The target is the plasmid stabilization system protein ParE from Hyphomicrobiales: MVQVTVAATADADTASILSDLETKAGKATAARYNSLFESVYDRLADYPDSGPLRQALGPNIRIGIVPPYIIIYRHVAADDTVTILRIVHGRREIASRLLGDRS

The starting antibody Fv, with heavy (HC) and light (LC) chains each numbered sequentially: VH: QVQLVQSGAEVKKPGSSVKVSCKASGGSSDLYVVSWVRQAPGQGLEYLGWIYPGNDQTKYNEKFKGRVTITADKSTSTAYMELSSLRSEDTAVYYCAREDLFDFYSGRFEYWGQGTMVTVSS VL: DVVMTQSPLSLPVTLGQPASISCRSSQSLLSSRGINRLYWFQQRPGQSPRRLIYKASNRDSGVPDRFSGSGSGTDFTLKISRVEAEDVGVYYCMQSFQNPLTFGQGTKLEIK

Predicted complex (target, then binder):
């Protein structure tokens, strides 16, 4: 089983998304989406390569989907780790700069 | 609703191979995993491995690595498990099980096939 | 391999009475995300296994609420609050924390 780590950038994205969802749709909706994100992370520990590659975003970059959100993650087999890098709304322009120079 | 239908019972000699099929009816998406589990008569359950048909990635129980091969045909929604170099202790009911990856509130072995009895005798 | 130990292996129960099945793992099944990678299955006589509980405490759709799962880390329990005739069968715990996936030995529940 691979280790799944959530980067500080993805934690910040999560906090922002959940705050917005709470304001617009209520606490129950925000809690449901948090559970959906965590379920995806847990599943990636079993099937780290189940997300399609997005090479335009960088090497070993894959995506997971919790509509309308896209989870951007990296799986490096040598490290036996999955890192959740960003969570973005699906209509947002996605480019390598979103992952930052640290990626 | 997904149903898994497996191929019929087989009687094999030691040293031969068997290939069991598992066909899904209903859902035909590539967003699922098929796993294989066996149960010897009067015994418990033993895991063999899985396949993700979306990219053909597999993972095996190391106990069976080299003897078990799991494949899938996406066009027919069918997964296969082949066990080679059969021994009498491979006599068991072989089950396929499925996990849908688009169901975020679930997990392993959500749906099960009816089982396929494989008997290995001289 | 992670060893899964069930207790008891044979469980005769009077109709309408509670039943409890213990499952212990040789190592913690708690993931880094705080999820217990533990499942419960029921196998009625002559049938395929059926999943009852996923991730230690989550009841599958269509499973009666008299079934509940609890526990964390290495010690887990399946409880049936009031046993019915249809509950006869063999119950298995399974871990999904580490490859290979491994099952307990099974607990045979019988009506006495």
């Amino acid at each position: 089983m691979v280790q799944v780590t959530v980067a500080a950038t993805a934690d910040a994205d999560t906090a922002s998304i959940l705050s917005d969802l709470e304001t617009k749709a209520g606490k129950a909706t925000a809690a449901r989406y948090n559970s959906l994100f965590e379920s995806v992370y847990d599943r990636l520990a079993d099937y780290p390569d189940s997300g399609p590659l997005r090479q335009a975003l960088g090497p070993n970059i894959r995506i997971g989907i919790v509509p309308p959100y896209i989870i951007i993650y990296r799986h490096v087999a040598a490290d036996d780790t999955v890192t959740i890098l960003r969570i973005v709304h699906g209509r947002r322009e996605i480019a390598s700069r979103l992952l930052g120079d640290r990626s | 609703q997904v149903q898994l239908v497996q191929s019929g019972a087989e009687v094999k000699k030691p040293g031969s191979s068997v290939k069991v099929s598992c066909k899904a009816s209903g859902g035909s998406s590539d967003l699922y995993v098929v796993s294989w589990v066996r149960q010897a008569p009067g015994q418990g359950l033993e895991y063999l491995g899985w396949i993700y048909p979306g990219n053909d990635q597999t993972k095996y129980n190391e106990k069976f690595k080299g003897r078990v091969t799991i494949t899938a045909d996406k066009s027919t929604s069918t997964a296969y498990m082949e066990l080679s170099s059969l021994r009498s202790e491979d006599t068991a009911v072989y089950y396929c099980a499925r996990e849908d990856l688009f169901d975020f509130y679930s997990g392993r072995f959500e749906y099960w096939g009816q089982g396929t009895m494989v008997t290995v005798s001289s | 391999d992670v060893v899964m130990t069930q207790s008891p292996l044979s469980l005769p129960v009077t109709l309408g009475q509670p039943a409890s099945i213990s499952c212990r793992s040789s190592q913690s099944l708690l993931s880094s995300r705080g999820i217990n990678r533990l499942y419960w299955f029921q196998q009625r006589p002559g049938q395929s296994p059926r999943r009852l509980i996923y991730k230690a405490s989550n009841r599958d759709s269509g499973v009666p609420d008299r079934f509940s799962g609890s526990g964390s880390g290495t010690d887990f329990t399946l409880k049936i609050s009031r046993v019915e005739a249809e509950d006869v069968g063999v119950y298995y715990c399974m871990q999904s924390f580490q490859n290979p996936l491994t099952f307990g030995q099974g607990t045979k529940l019988e009506i006495k």

Nothing here has been assayed; all structures and effects on binding are a model's predictions.

The predicted affinity of the LC K55H+F97L mutant comes out ahead of the starting design's. LC position 55 gives up a salt bridge to target D42, while leucine takes over the phenylalanine's packing against target M1. Elsewhere, HC Y105 gains contacts with target S39 and Y47, which may offset the lost bridge. Neither edit can be credited alone, and both enter the parent sequence, the best design so far.

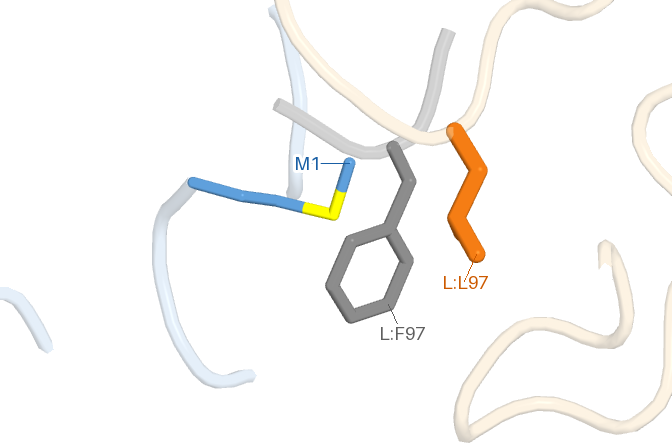
LC F97L beside target M1, with the old side chain gray, the new one orange and the target blue. These views use one predicted model apiece and draw its polar contacts as dashes; the text follows the consensus of the predictions, so the two can differ.

The sequence containing LC R37A is predicted to bind far more loosely than the parent sequence. This CDR-L1 arginine forms salt bridges with target D42 and D46 and a hydrogen bond to the D42 backbone. Alanine can supply none of these, and the mutant cannot be placed reliably on the target, suggesting that the arginine is an anchor.

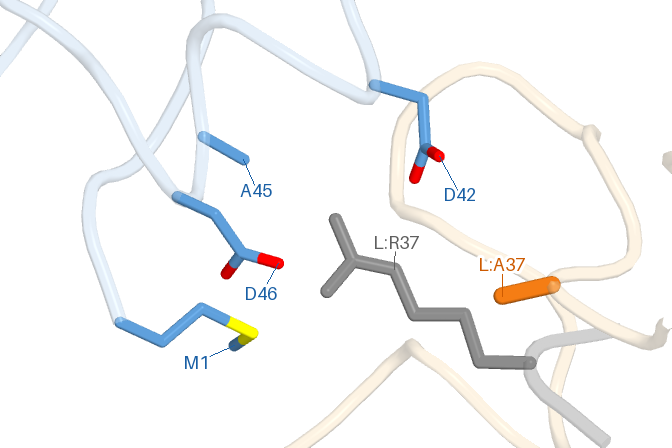
LC R37A with target M1, D42, A45 and D46.

For LC S32T+R37I, computed affinity is sharply down. LC S32 only grazes target Q3 and V4, whereas isoleucine at 37 replaces the partner of two carboxylates with hydrocarbon. Again no dependable pose emerges. Since removing the arginine alone has the same effect, it is the likelier cause.

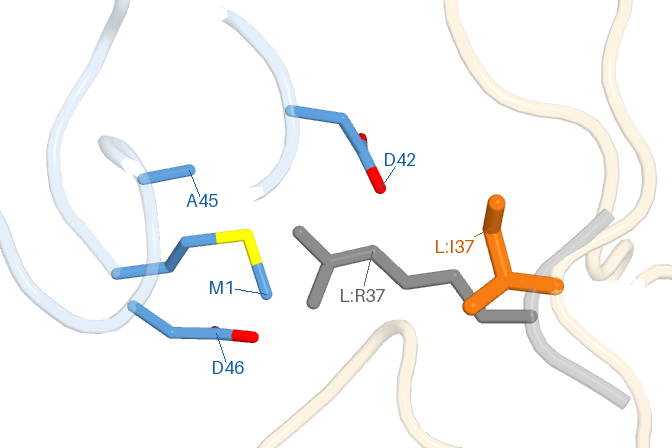
LC R37I, laid onto the parent sequence's pose, near target D42 and D46.

What HC Y52R+F104E does in the model is greatly reduce binding. Arginine keeps the tyrosine's contact with target S50 and hydrogen-bonds to its backbone, but glutamate all but loses the phenylalanine's packing against target L36. The pose shifts, and HC L101 and Y105 stop packing against target R43. A charge facing nonpolar L36 is a plausible culprit, though the edits are not separated.

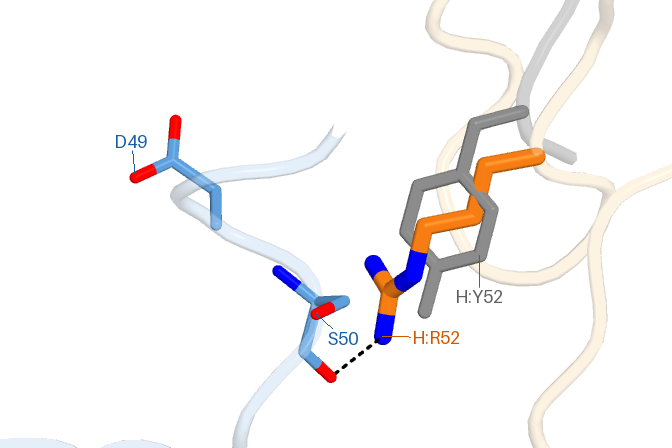
HC Y52R beside target D49 and S50.

There is reason to expect that HC L31Q + LC L97Y makes binding weaker. HC position 31 has no lasting target contact in either form, and LC Y97 rests against target M1 as leucine does. The local contacts therefore explain little. The cost may be indirect, since HC Y105 loses its hold on target S39 and Y47.

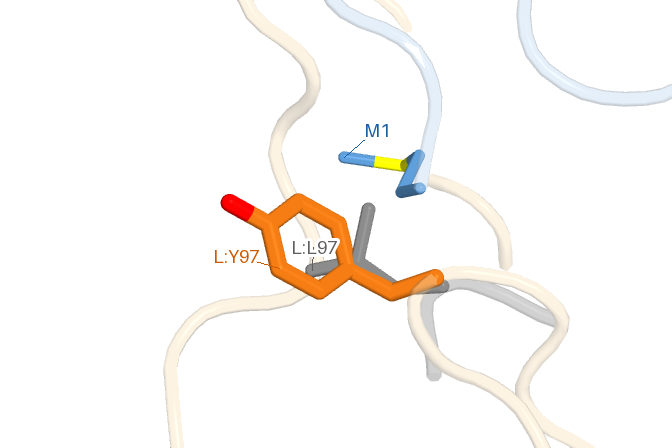
LC L97Y next to target M1.

Set against the parent sequence, the modelled affinity of HC L101Y comes out far behind. The CDR-H3 leucine lies against target R43 and Y47, and its backbone hydrogen-bonds to R43. Tyrosine keeps the packing but loses that bond, and the salt bridge from HC R108 to target D46 also disappears. The ring seems too bulky to leave the surrounding polar contacts aligned.

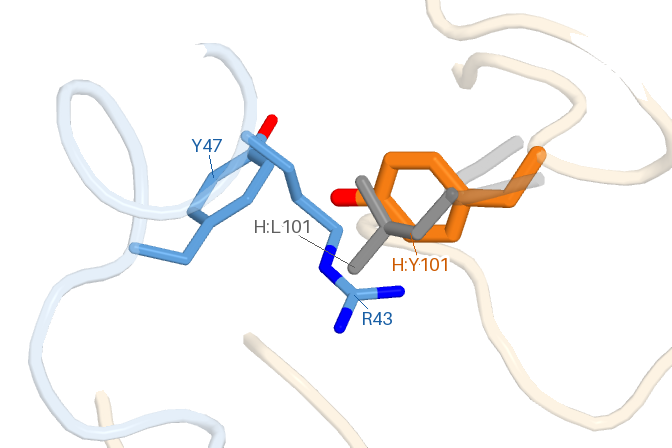
HC L101Y with target R43 and Y47, the old binder laid onto the new pose.

The sequence containing HC N55P+E99A is expected to hold the target more loosely. Proline removes only a glancing contact with target D49, while alanine removes the glutamate's hydrogen bond and packing with target Y47. The second loss looks more important, although proline could also constrain the CDR-H2 backbone.

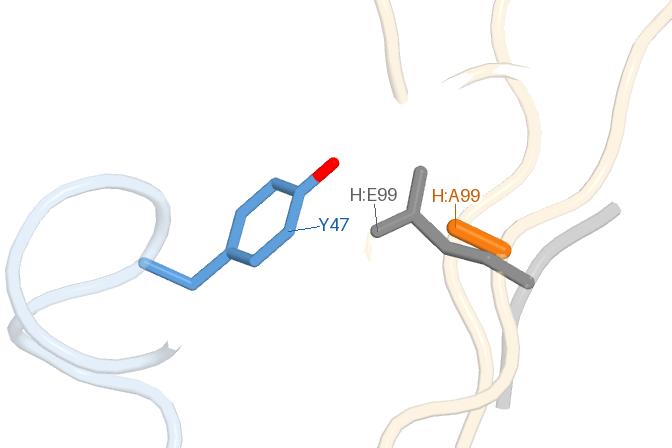
HC E99A beside target Y47.

With HC Q57K + LC R37H, predicted affinity falls steeply, and the model finds no trustworthy pose. HC Q57 lies at the fringe, just brushing target D49, so suspicion again falls on LC position 37. Histidine is polar, but being shorter than arginine and mostly neutral, it is probably a poor partner for target D42 and D46.

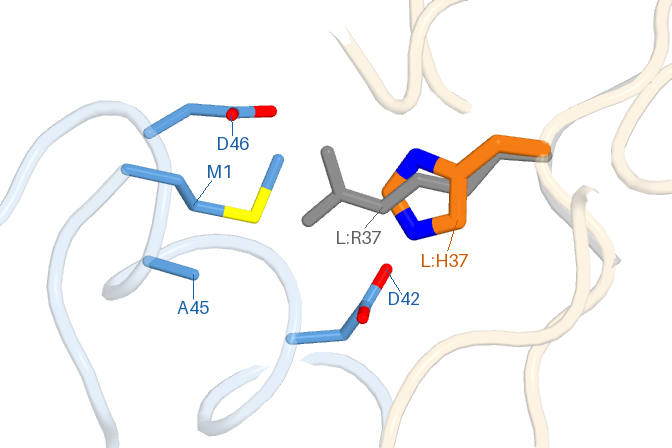
LC R37H, overlaid on the parent sequence's pose, with target D42 and D46.

The computed effect of HC W50Y+E99N is to reduce binding greatly. Tyrosine still lies against target Y47, as the larger tryptophan does, but asparagine loses the glutamate's hydrogen bond and packing there. HC R108 also loses its salt bridge to target D46. Shrinking two side chains around Y47 probably loosens its enclosure, and new contacts elsewhere do not compensate.

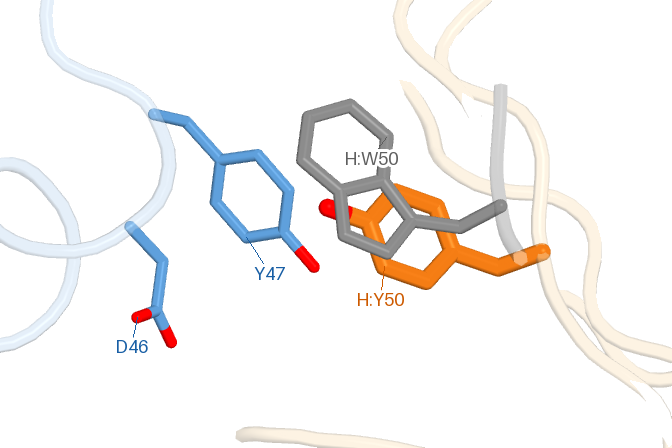
HC W50Y near target D46 and Y47.

There is reason to expect that HC R108E makes binding much weaker. The CDR-H3 arginine packs against target D46 and Y47, forming a salt bridge with the first and a hydrogen bond with the second. With glutamate, no reliable complex is found. Repulsion from D46, in place of attraction, is the natural inference.

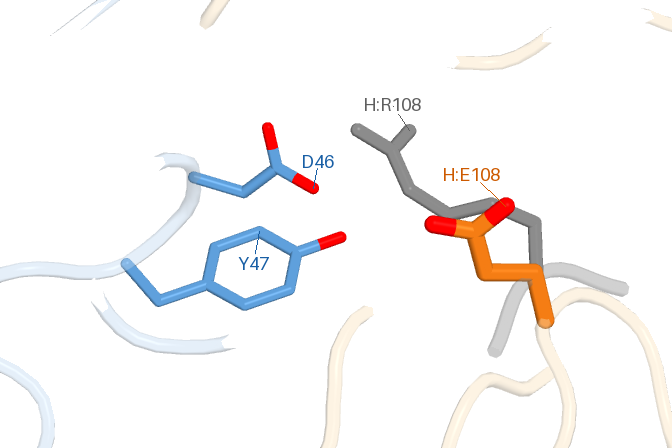
HC R108E, placed on the parent sequence's pose, beside target D46 and Y47.

The predicted affinity of HC N55R+Y105E comes out behind that of the parent sequence. Each new side chain forms a salt bridge, HC R55 with target D49 and HC E105 with target R32. However, the new arginine sits near the like charge of target R62, and the tyrosine's packing against target R43 and Y47 is gone. The pose shifts and HC E99 releases Y47, so the new ion pairs apparently do not repay the central losses.

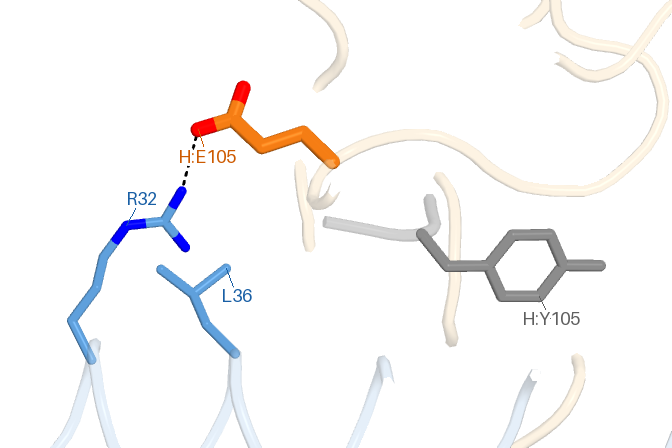
HC Y105E with target R32 and L36, the old binder overlaid on the new pose.

The sequence containing HC F102D + LC S32N is predicted to bind more tightly. HC position 102 scarcely reaches target R43 before or after. In CDR-L1, asparagine turns the serine's marginal contacts into packing against target Q3 and a hydrogen bond to the backbone of target V4. An amide suits exposed strand backbone, but its share of the gain is not isolated. Both edits join the parent sequence.

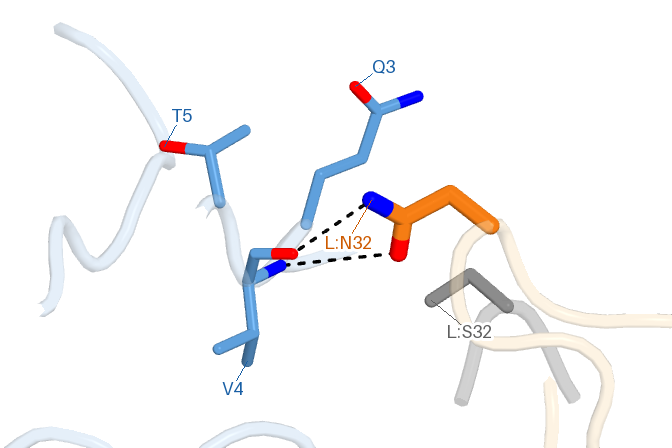
LC S32N alongside target Q3, V4 and T5.

For LC S96K, modelled affinity is down. The CDR-L3 serine hardly meets target D46, whereas lysine forms a salt bridge with it and a hydrogen bond to target Y47. Meanwhile HC Y105 loses its hydrogen bond to D46 and its packing against target D42 and R43. The lysine appears to compete for a site that is already well served.

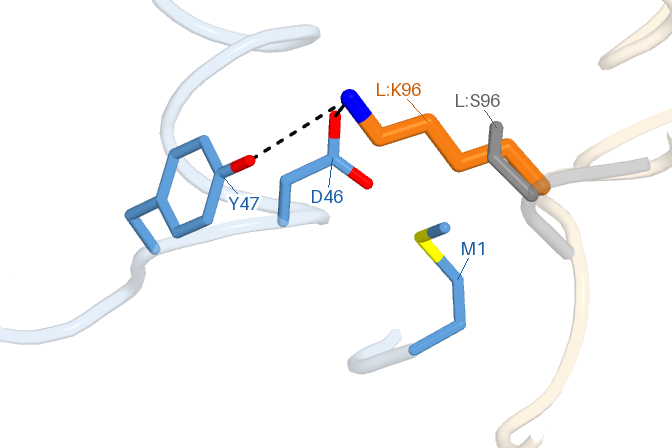
LC S96K with target M1, D46 and Y47.

What HC R108K does is leave predicted binding about as it was. Lysine preserves the salt bridge to target D46 and the hydrogen bond to target Y47, giving up only the packing against Y47. Taken with the glutamate mutant, this suggests that positive charge on a long side chain matters more here than arginine's exact shape. The parent sequence keeps arginine.

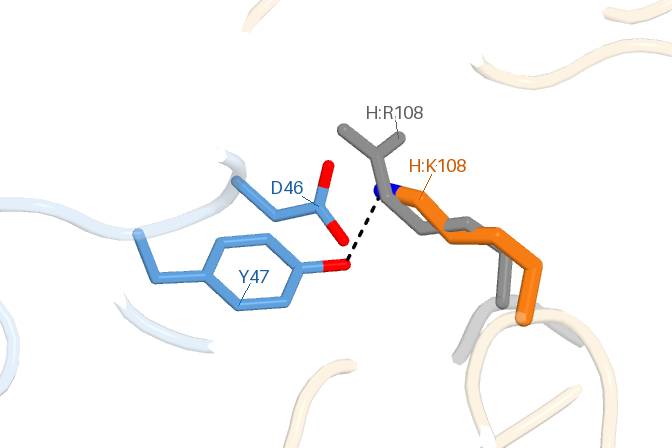
HC R108K beside target D46 and Y47.

There is reason to expect that HC V33L+L101T weakens binding. Leucine at 33 maintains the valine's contact with target Y47, but threonine at 101 loses target R43 and only skims Y47. HC W50, E99 and R108 each lose a contact with Y47 as well. Threonine may be too small and polar for the space, though crowding by HC L33 cannot be excluded.

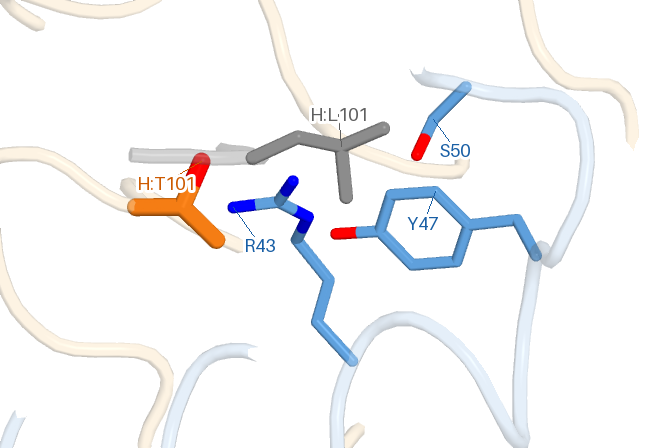
HC L101T near target R43, Y47 and S50.

The computed affinity of HC L101R trails the parent sequence's by a wide margin. Arginine retains none of the leucine's contacts with target R43 and Y47, plausibly because R43 repels it. With tyrosine and threonine also faring poorly, the position seems to call for a nonpolar side chain of about leucine's size.

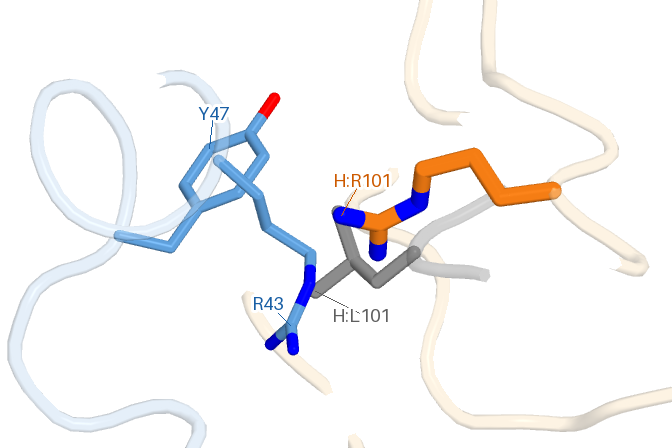
HC L101R with target R43 and Y47, the old binder superimposed on the new pose.

The sequence containing HC Y105R + LC N32Y is modelled as binding far more loosely. HC Y105 engages target S39, D42, R43, D46 and Y47, and LC N32 holds target Q3 and V4. Neither replacement makes a lasting contact, even with acidic residues near the position given to arginine, and the pose shifts. Two footholds vanish together, so the cost cannot be divided between them.

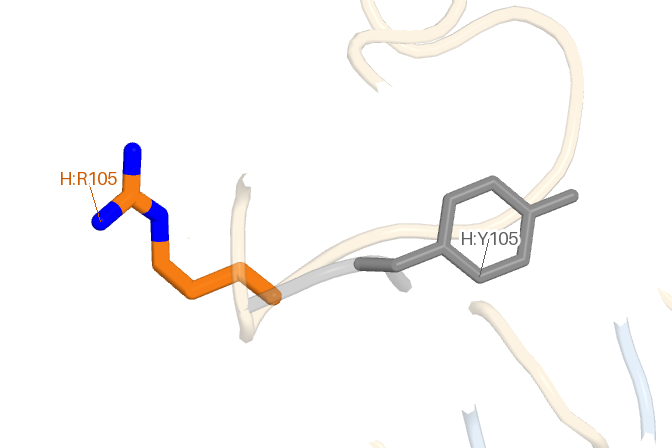
HC Y105R, the old binder laid onto the new pose, with no target residue near enough to draw.

With HC D103E, predicted affinity is up. The CDR-H3 aspartate only skirts target L36, S39, I65 and P67, while glutamate packs against target L36 and V66. Because the charge is unchanged, the gain probably comes from the extra methylene reaching this nonpolar patch. The edit is kept.

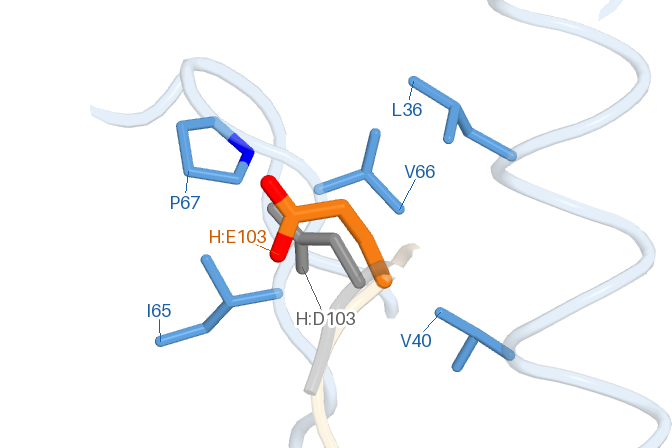
HC D103E among target L36, V40, I65, V66 and P67.

The best design overall carries HC F102D+D103E and LC S32N+K55H+F97L. It is predicted to bind far better than the starting design, and its interface is modelled with confidence.

Its sequence is: VH: QVQLVQSGAEVKKPGSSVKVSCKASGGSSDLYVVSWVRQAPGQGLEYLGWIYPGNDQTKYNEKFKGRVTITADKSTSTAYMELSSLRSEDTAVYYCAREDLDEFYSGRFEYWGQGTMVTVSS VL: DVVMTQSPLSLPVTLGQPASISCRSSQSLLSNRGINRLYWFQQRPGQSPRRLIYHASNRDSGVPDRFSGSGSGTDFTLKISRVEAEDVGVYYCMQSLQNPLTFGQGTKLEIK

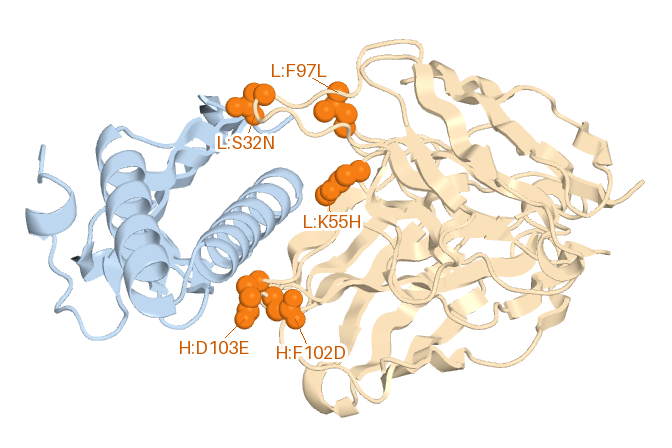
The whole final complex, with the target pale blue, the binder pale orange and side chains that differ from the start as orange spheres.

The predictions favor a binder that meets the target's acidic helix face with long, positively charged side chains: arginine at LC 37 for target D42 and D46, and arginine or lysine at HC 108 for D46. They also favor a close fit around target Y47 and R43, with leucine at HC 101, tyrosine at HC 105, a hydrogen-bonding glutamate at HC 99, and packing from HC V33 and W50.

At the edges, the preferred design presents HC E103 and F104 to the nonpolar patch around target L36, HC Y52 to target S50, the amide of LC N32 to the backbone of target V4, and LC L97 to target M1. Many of these preferences rest on paired edits and are less certain than those at LC 37 and HC 101, 103 and 108.

The predictions disfavor removing the positive charge at LC 37, reversing it at HC 108, placing bulk or positive charge at HC 101, and adding salt bridges at the expense of the contacts of HC Y105. The computed gains come from changes around the rim that leave the center intact.